# Substitutions in a nanobody designed against a TOBE domain protein

The target is a TOBE domain-containing protein from an unclassified Zunongwangia.

Target sequence: MNTLKGEISAIHSSGSLSMLSILVKGLQLKVIVVETPETASYLRTGKEINLLFKETEVILACGPFSAISIENRIPGTIIKILQGELLSEIKISTLQGEITAVIANTAIEELQLSKNTEVIVMVKSNEIMLSE

Starting nanobody, numbered sequentially along the chain: QVQLVESGGGLVQAGDSLRVSCAGSGFEFYYMVMGWFRQAPGKEREFVASIFLTTMAQYADSVRGRFTISRDNAESMMYLQMNSLKPEDTAVYYCAAVDFNRPGWDRLESFEYWGQGTQVTVSS

Every structure and binding outcome here comes from computation, with nothing measured in the lab.

## Round 1: Y31->S, F52->L, M56->I and D106->L

These four substitutions bring a large predicted loss. In the starting nanobody, Y31 in CDR1 rests on the target's P75 and hydrogen-bonds to its Q96. In CDR2, F52 covers target P75 and I120, while M56 lies along C62, G63, V119 and I120. D106 in CDR3 meets target S66. The variant has no reliable modelled pose, and the blame cannot be divided among the changes.

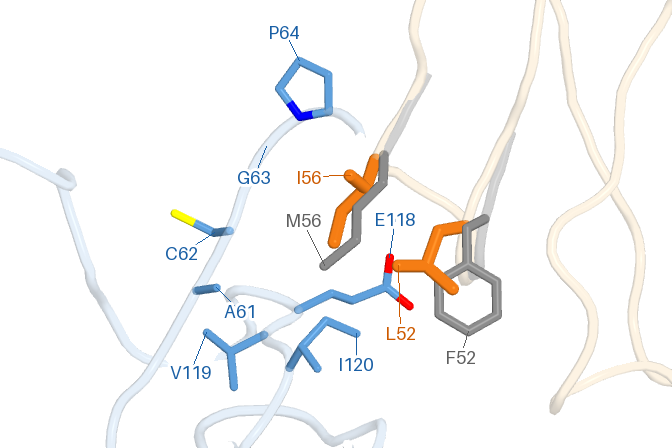
M56->I and F52->L near target C62, G63, V119 and I120, with old side chains in gray, new ones in orange and target residues in blue. Here and below, any dashes link polar atoms that lie close in one sampled model; the text follows the consensus of the predictions, so the two can differ.

## Round 2: M56->I and D106->Y

The pair is predicted to bind worse than the starting design. I56 keeps target G63 and I120 and adds E118, but gives up C62 and V119. Y106 reaches target A67 as well as S66, and the binder's W105 picks up target R73. A branched isoleucine may follow this surface less well than a long, flexible methionine, though the tyrosine could also be responsible.

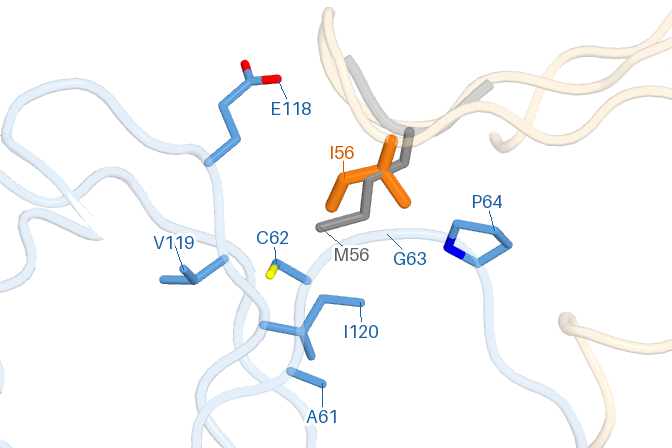
M56->I beside target C62, G63, E118, V119 and I120.

## Round 3: Y30->R, Y31->S, L53->K and F100->V

Predicted affinity falls sharply. All four original residues touch the target's P75, with Y30 also reaching L95, L53 reaching E118 and F100 reaching R73. After the change, no dependable complex emerges. Proline offers a nonpolar ring that suits aromatic and aliphatic neighbors, so surrounding it with charged or smaller side chains plausibly undoes the patch.

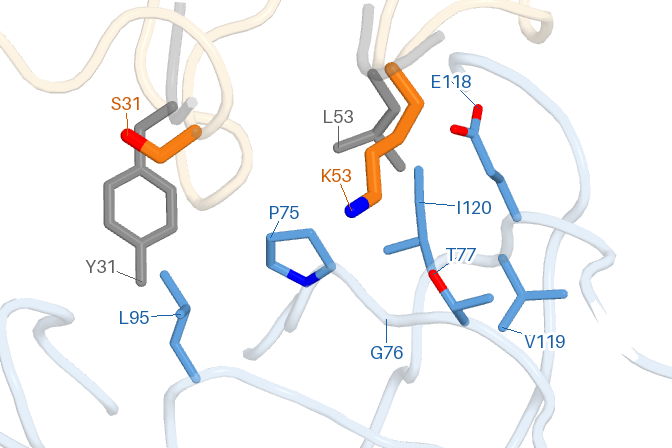
L53->K and Y31->S around target P75, L95 and E118.

## Round 4: L53->V and D106->Y

This combination is predicted to be strongly deleterious. V53 still touches target P75 and E118, as leucine did. Y106 moves from target S66 to R73, the binder's W105 also meets R73, and its M56 loses target G63. The same tyrosine was part of a milder loss in round 2, which casts suspicion on the shorter valine without isolating it.

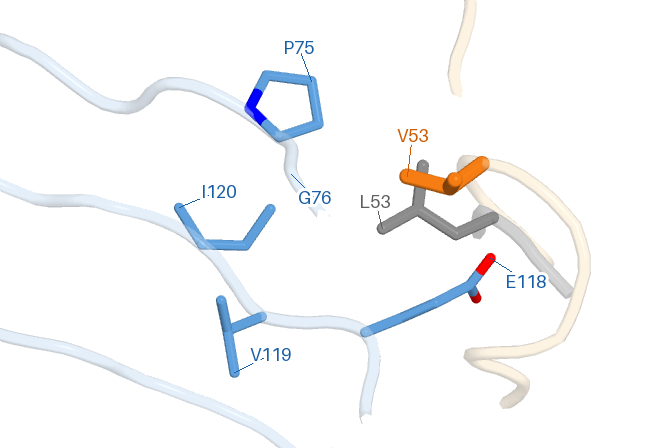
L53->V next to target P75, G76 and E118.

## Round 5: T54->F

On its own, this CDR2 substitution produces a large predicted loss. T54 hydrogen-bonds to the target's E118 through both its backbone and its side chain, and with phenylalanine the binder has no convincing placement. The ring has no hydroxyl to offer E118, and its bulk may also keep the backbone from getting close.

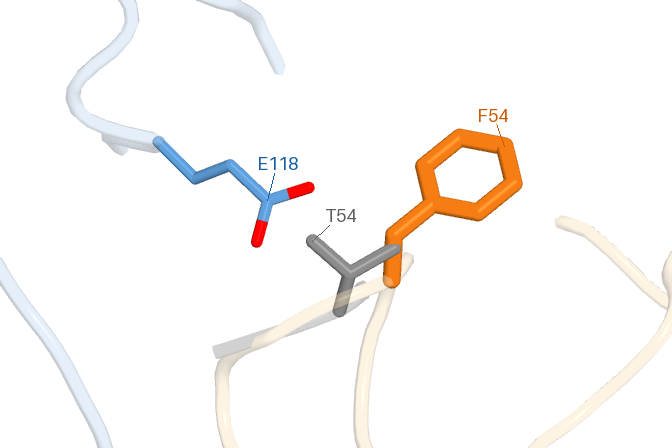
T54->F beside target E118.

## Round 6: Y31->L

The leucine variant is predicted to bind far worse. Tyrosine does two jobs here, laying its ring against target P75 and hydrogen-bonding to target Q96. Leucine is still hydrophobic, but it has neither a flat face nor a hydroxyl, and the modelled pose becomes unreliable. Nonpolar character alone seems insufficient at this position.

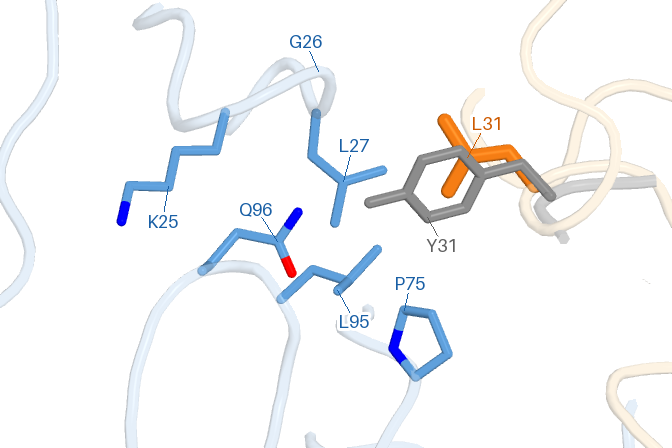
Y31->L among target L27, P75, L95 and Q96.

## Round 7: F52->P

Proline at position 52 is predicted to be severely damaging. The F52 ring spans the target's P75 and I120, and without it no trustworthy binding mode appears. Proline probably cannot reach across that nonpolar surface. Its constrained backbone might also distort the start of CDR2, just ahead of the residues that bond to target E118.

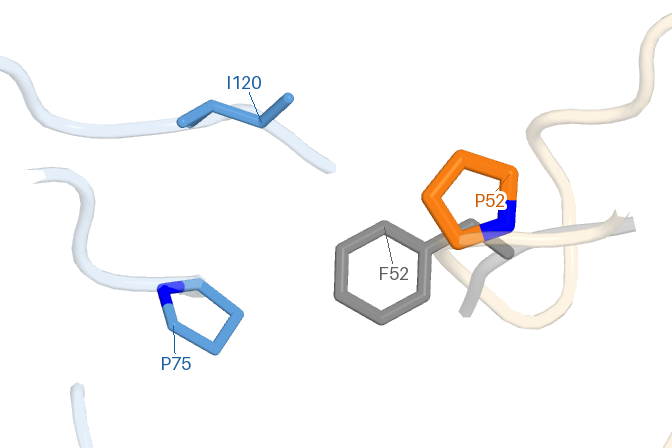
F52->P opposite target P75 and I120.

## Round 8: Y30->F, Y31->L, L53->Y and N101->G

Together these cause a steep drop in predicted affinity. Binder residues Y30, Y31 and L53 all bordered target P75, whereas N101 only grazed target L27. The variant's position on the target is uncertain. Since Y31->L caused a large predicted loss by itself, this round says little about the other three substitutions.

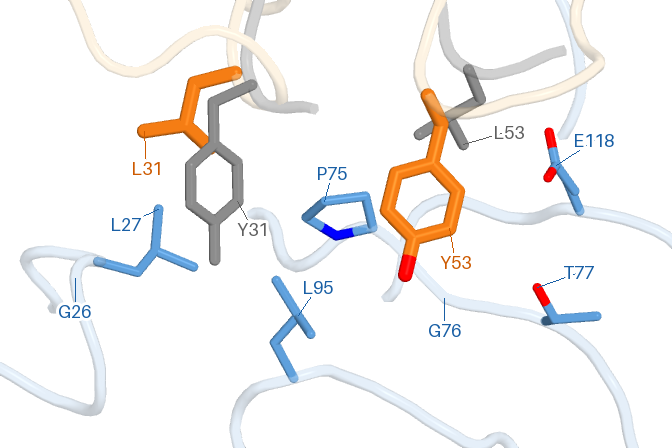
L53->Y and Y31->L near target L27, P75, L95 and E118.

## Round 9: T55->R

Arginine here is predicted to bind worse. A positive charge near the target's E118 might look attractive, but R55 keeps only threonine's backbone hydrogen bond and nonpolar contact with that glutamate, losing the side-chain bond. CDR1 contacts shift too: Y30 leaves target P75, while Y31 touches target G26 and bonds to the backbone of K25. The binder's M56 also gains E118. A short, well-placed hydroxyl appears to be worth more than an opposite charge on a long chain.

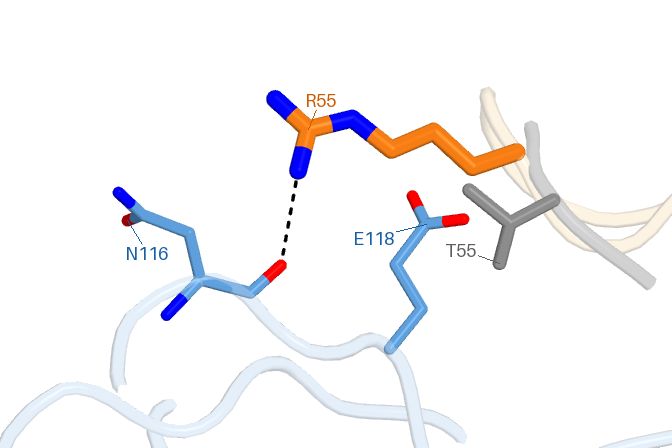
T55->R near target N116 and E118.

## Round 10: Y31->V and T54->W

The result is another large predicted loss, with no well-defined complex. Valine cannot reproduce Y31's ring contact with target P75 or its bond to Q96, and tryptophan puts a bulky ring where T54 bonded to target E118. Either could be enough, given the single substitutions in rounds 5 and 6.

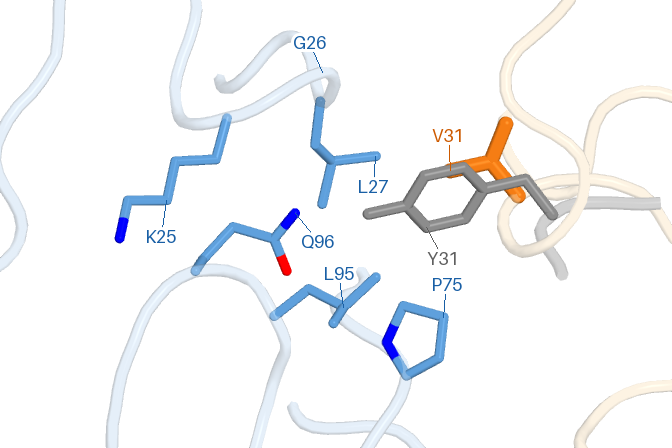
Y31->V near target L27, P75, L95 and Q96.

## Round 11: L53->I

This seemingly conservative swap is predicted to be highly deleterious. I53 touches the same target residues as leucine, P75 and E118, and the binder's W105 even gains target R73 and I120. The contacts do not explain the loss. One possibility is that branching next to the backbone, which isoleucine shares with the valine of round 4, fits poorly in this part of CDR2.

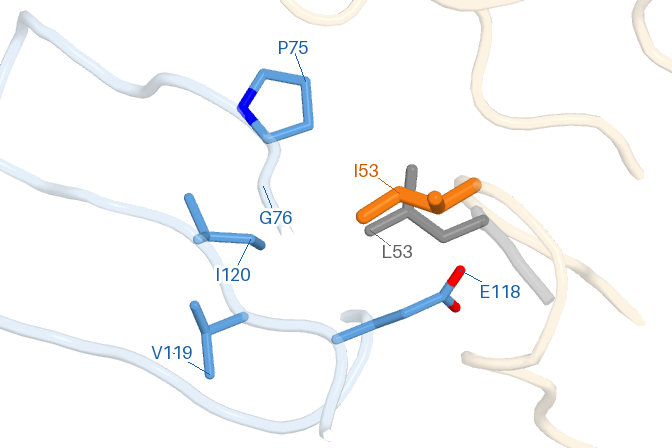
L53->I beside target P75, G76 and E118.

## Round 12: Q58->D

Predicted affinity rises, and this becomes the best design so far. Q58, at the end of CDR2, lay against the target's P64, whereas the shorter aspartate makes no persistent contact with the target. Nearby, the binder's M56 adds target E118. A small settling of the loop could be involved, but the contacts offer no clear reason for the gain. D58 is carried forward.

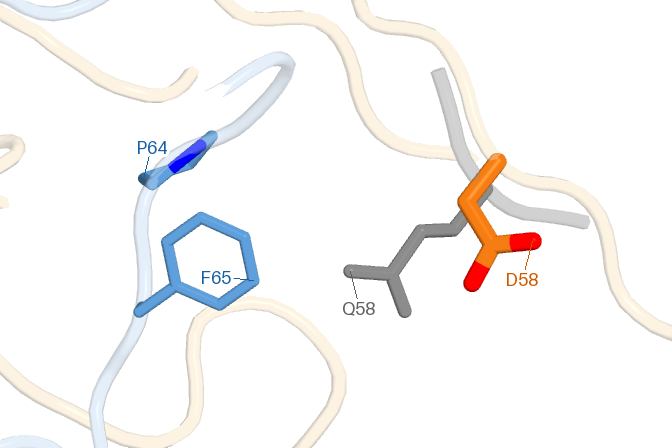
Q58->D near target P64 and F65.

## Round 13: L53->I and T55->R

Against the new best design, this pair is predicted to bind much worse. L53's contacts with target P75 and E118 and T55's bonds to E118 give way to an unresolved pose. Each substitution was already predicted to be damaging alone, and combining them on the D58 background brings no rescue.

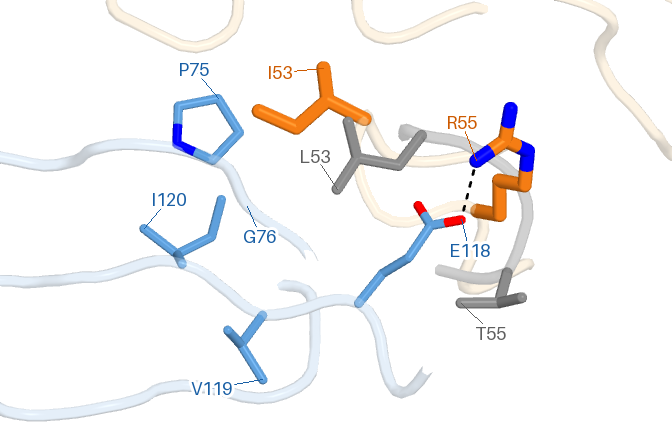
L53->I and T55->R around target P75, E118 and I120.

## Round 14: V33->F and P103->V

These substitutions lead to a large predicted loss. Neither V33 in CDR1 nor P103 in CDR3 had a lasting target contact. F33 now reaches target F65, while V103 stays clear. The binder's Y31 trades target L27, which it touches in the best design so far, for L95, and W105 gains target R73 and I120. The added contacts do not account for the outcome; crowding by the new ring or a looser CDR3 without proline might.

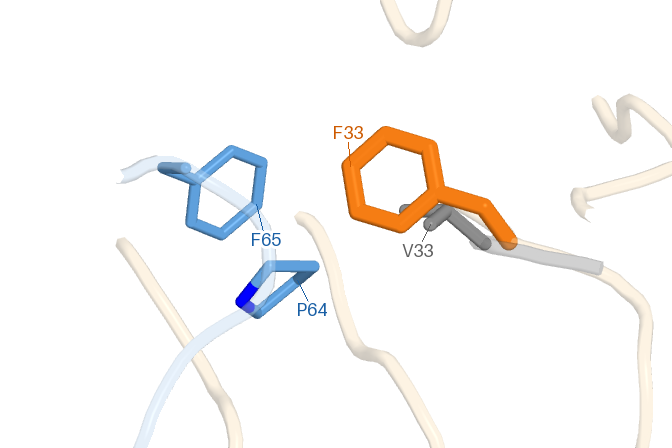
V33->F near target P64 and F65.

## Round 15: Y31->N, T54->G, N101->K and P103->T

Predicted binding weakens greatly. N31 loses the tyrosine's hold on target L27, P75 and Q96. G54 keeps only the backbone bond to target E118, and neighboring T55 no longer presses against that residue. In CDR3, K101 goes from asparagine's glancing touch on target R73 to bonding with it through its own backbone, and also bonds to the backbone of target Q28. T103 newly meets target A67. These additions apparently cannot offset what positions 31 and 54 give up.

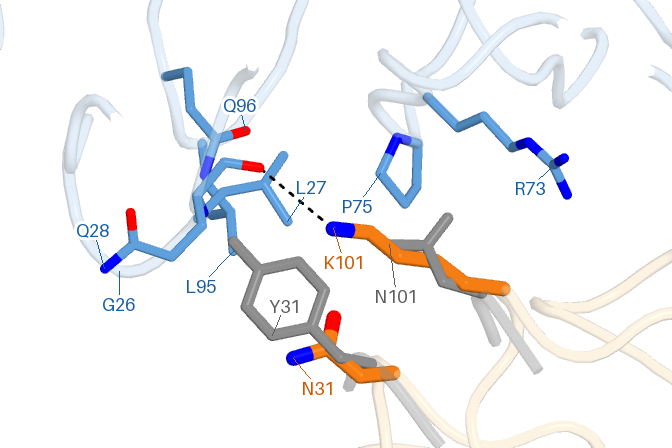
Y31->N and N101->K among target L27, Q28, R73, P75 and Q96.

## Round 16: L53->M and A57->L

This CDR2 pair is predicted to be beneficial. M53 retains leucine's contacts with target P75 and E118 and extends to G76. L57 just brushes target P64, where alanine had no regular contact. An unbranched, flexible methionine may follow the target's strand more closely than valine or isoleucine can, although the gain cannot be assigned to either substitution alone. Both join D58 in the best design so far.

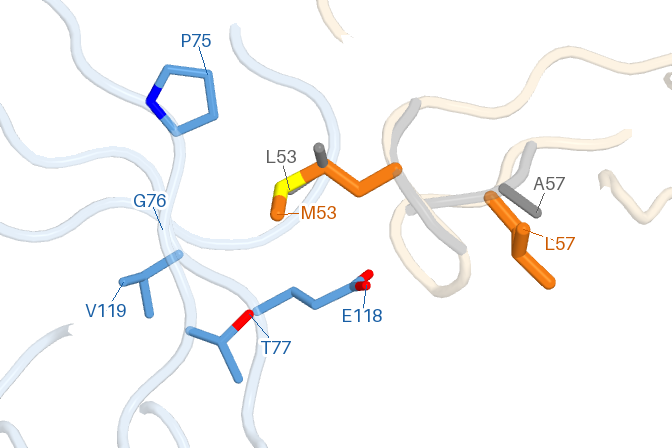
L53->M and A57->L near target P75, G76, E118 and V119.

## Round 17: T55->S, D58->Q, R102->V and E112->D

The four together yield a predicted gain and are carried forward. S55 gives up threonine's nonpolar contact with target E118 but preserves both the backbone and side-chain hydrogen bonds, consistent with the hydroxyl being what matters. Position 58 returns to glutamine and lies against target P64, which aspartate only skimmed in the preceding design. CDR3 positions 102 and 112 have no stable target contact before or after, though the binder's W105 gains target I120. No single change can take the credit, but D58 is evidently dispensable in this setting.

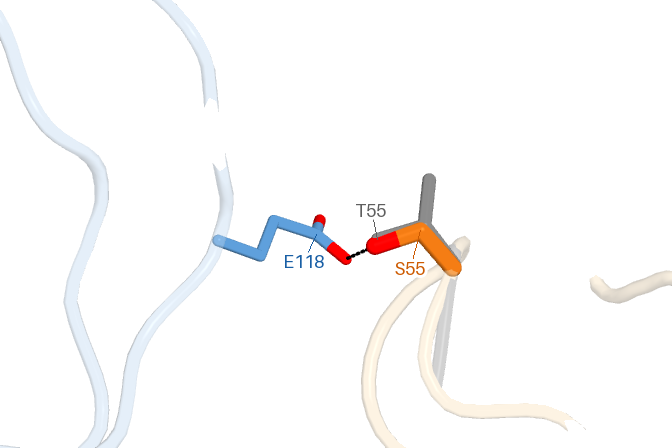
T55->S beside target E118.

## Round 18: Y30->A, N101->S, P103->I and G104->L

This set is predicted to be very damaging. A30 loses the tyrosine's contacts with target P75 and L95, although the binder's Y31 picks up L95. S101 keeps the backbone bond to target R73, and I103 touches target A67 as proline did. L104 meets target S66, where glycine had skimmed F65, and the binder's W105 loses target P64. The missing ring is a likely contributor, but replacing both a proline and a glycine could also reshape CDR3.

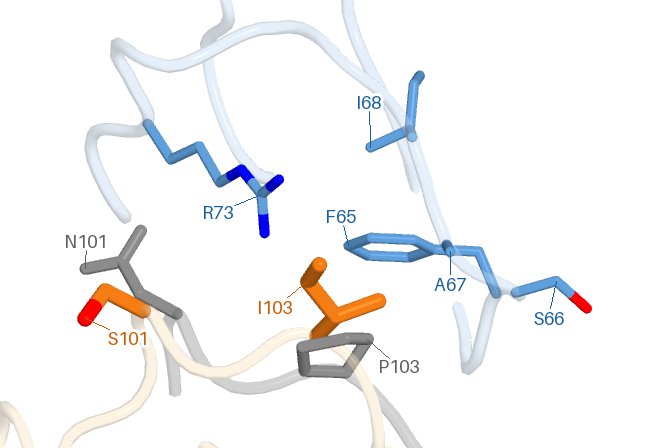
P103->I and N101->S near target S66, A67 and R73.

## The final design

The best design overall comes from round 17. It is predicted to bind far better than the starting nanobody, and its interface is modelled with confidence. It carries L53->M, T55->S, A57->L, R102->V and E112->D, with position 58 back at its original glutamine.

Final sequence: QVQLVESGGGLVQAGDSLRVSCAGSGFEFYYMVMGWFRQAPGKEREFVASIFMTSMLQYADSVRGRFTISRDNAESMMYLQMNSLKPEDTAVYYCAAVDFNVPGWDRLESFDYWGQGTQVTVSS

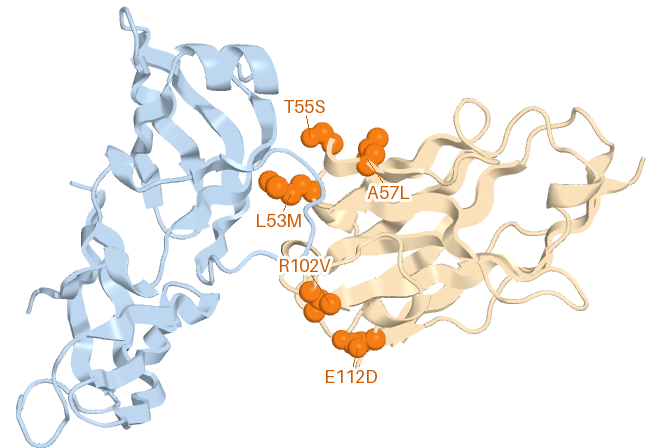
The whole final complex, with the target in pale blue, the binder in pale orange and side chains that differ from the start as orange spheres.

## What this target wants from a binder

The predictions favor a nonpolar, largely aromatic cover over the target's P75 and I120. Binder residues Y30, Y31, F52, M53 and F100 all converge on P75, with F52 and F100 also reaching I120. Tyrosine suits position 31 because it adds a hydrogen bond to target Q96, and every variant that replaced it was predicted to bind far worse. The case for Y30 and F100 is less direct, since they were only changed in combinations.

At target E118, the predictions favor small hydroxyl-bearing residues: threonine at binder position 54 and serine or threonine at 55, each bonding through backbone and side chain. On either side, long flexible residues fit well, with methionine or leucine at 53 and methionine at 56, which follows target C62, G63 and E118 through I120.

Along the edge of the final interface, binder Q58 meets target P64, N101 bonds to R73 through its backbone, P103 touches A67, and W105 covers P64, F65 and I120. Position 58 accepts either glutamine or aspartate, depending on context.

The predictions argue against proline at binder position 52, valine or isoleucine at 53, bulky rings at 54 and arginine at 55. They also caution against chasing extra contacts, since several variants touched new target residues and were still predicted to bind worse.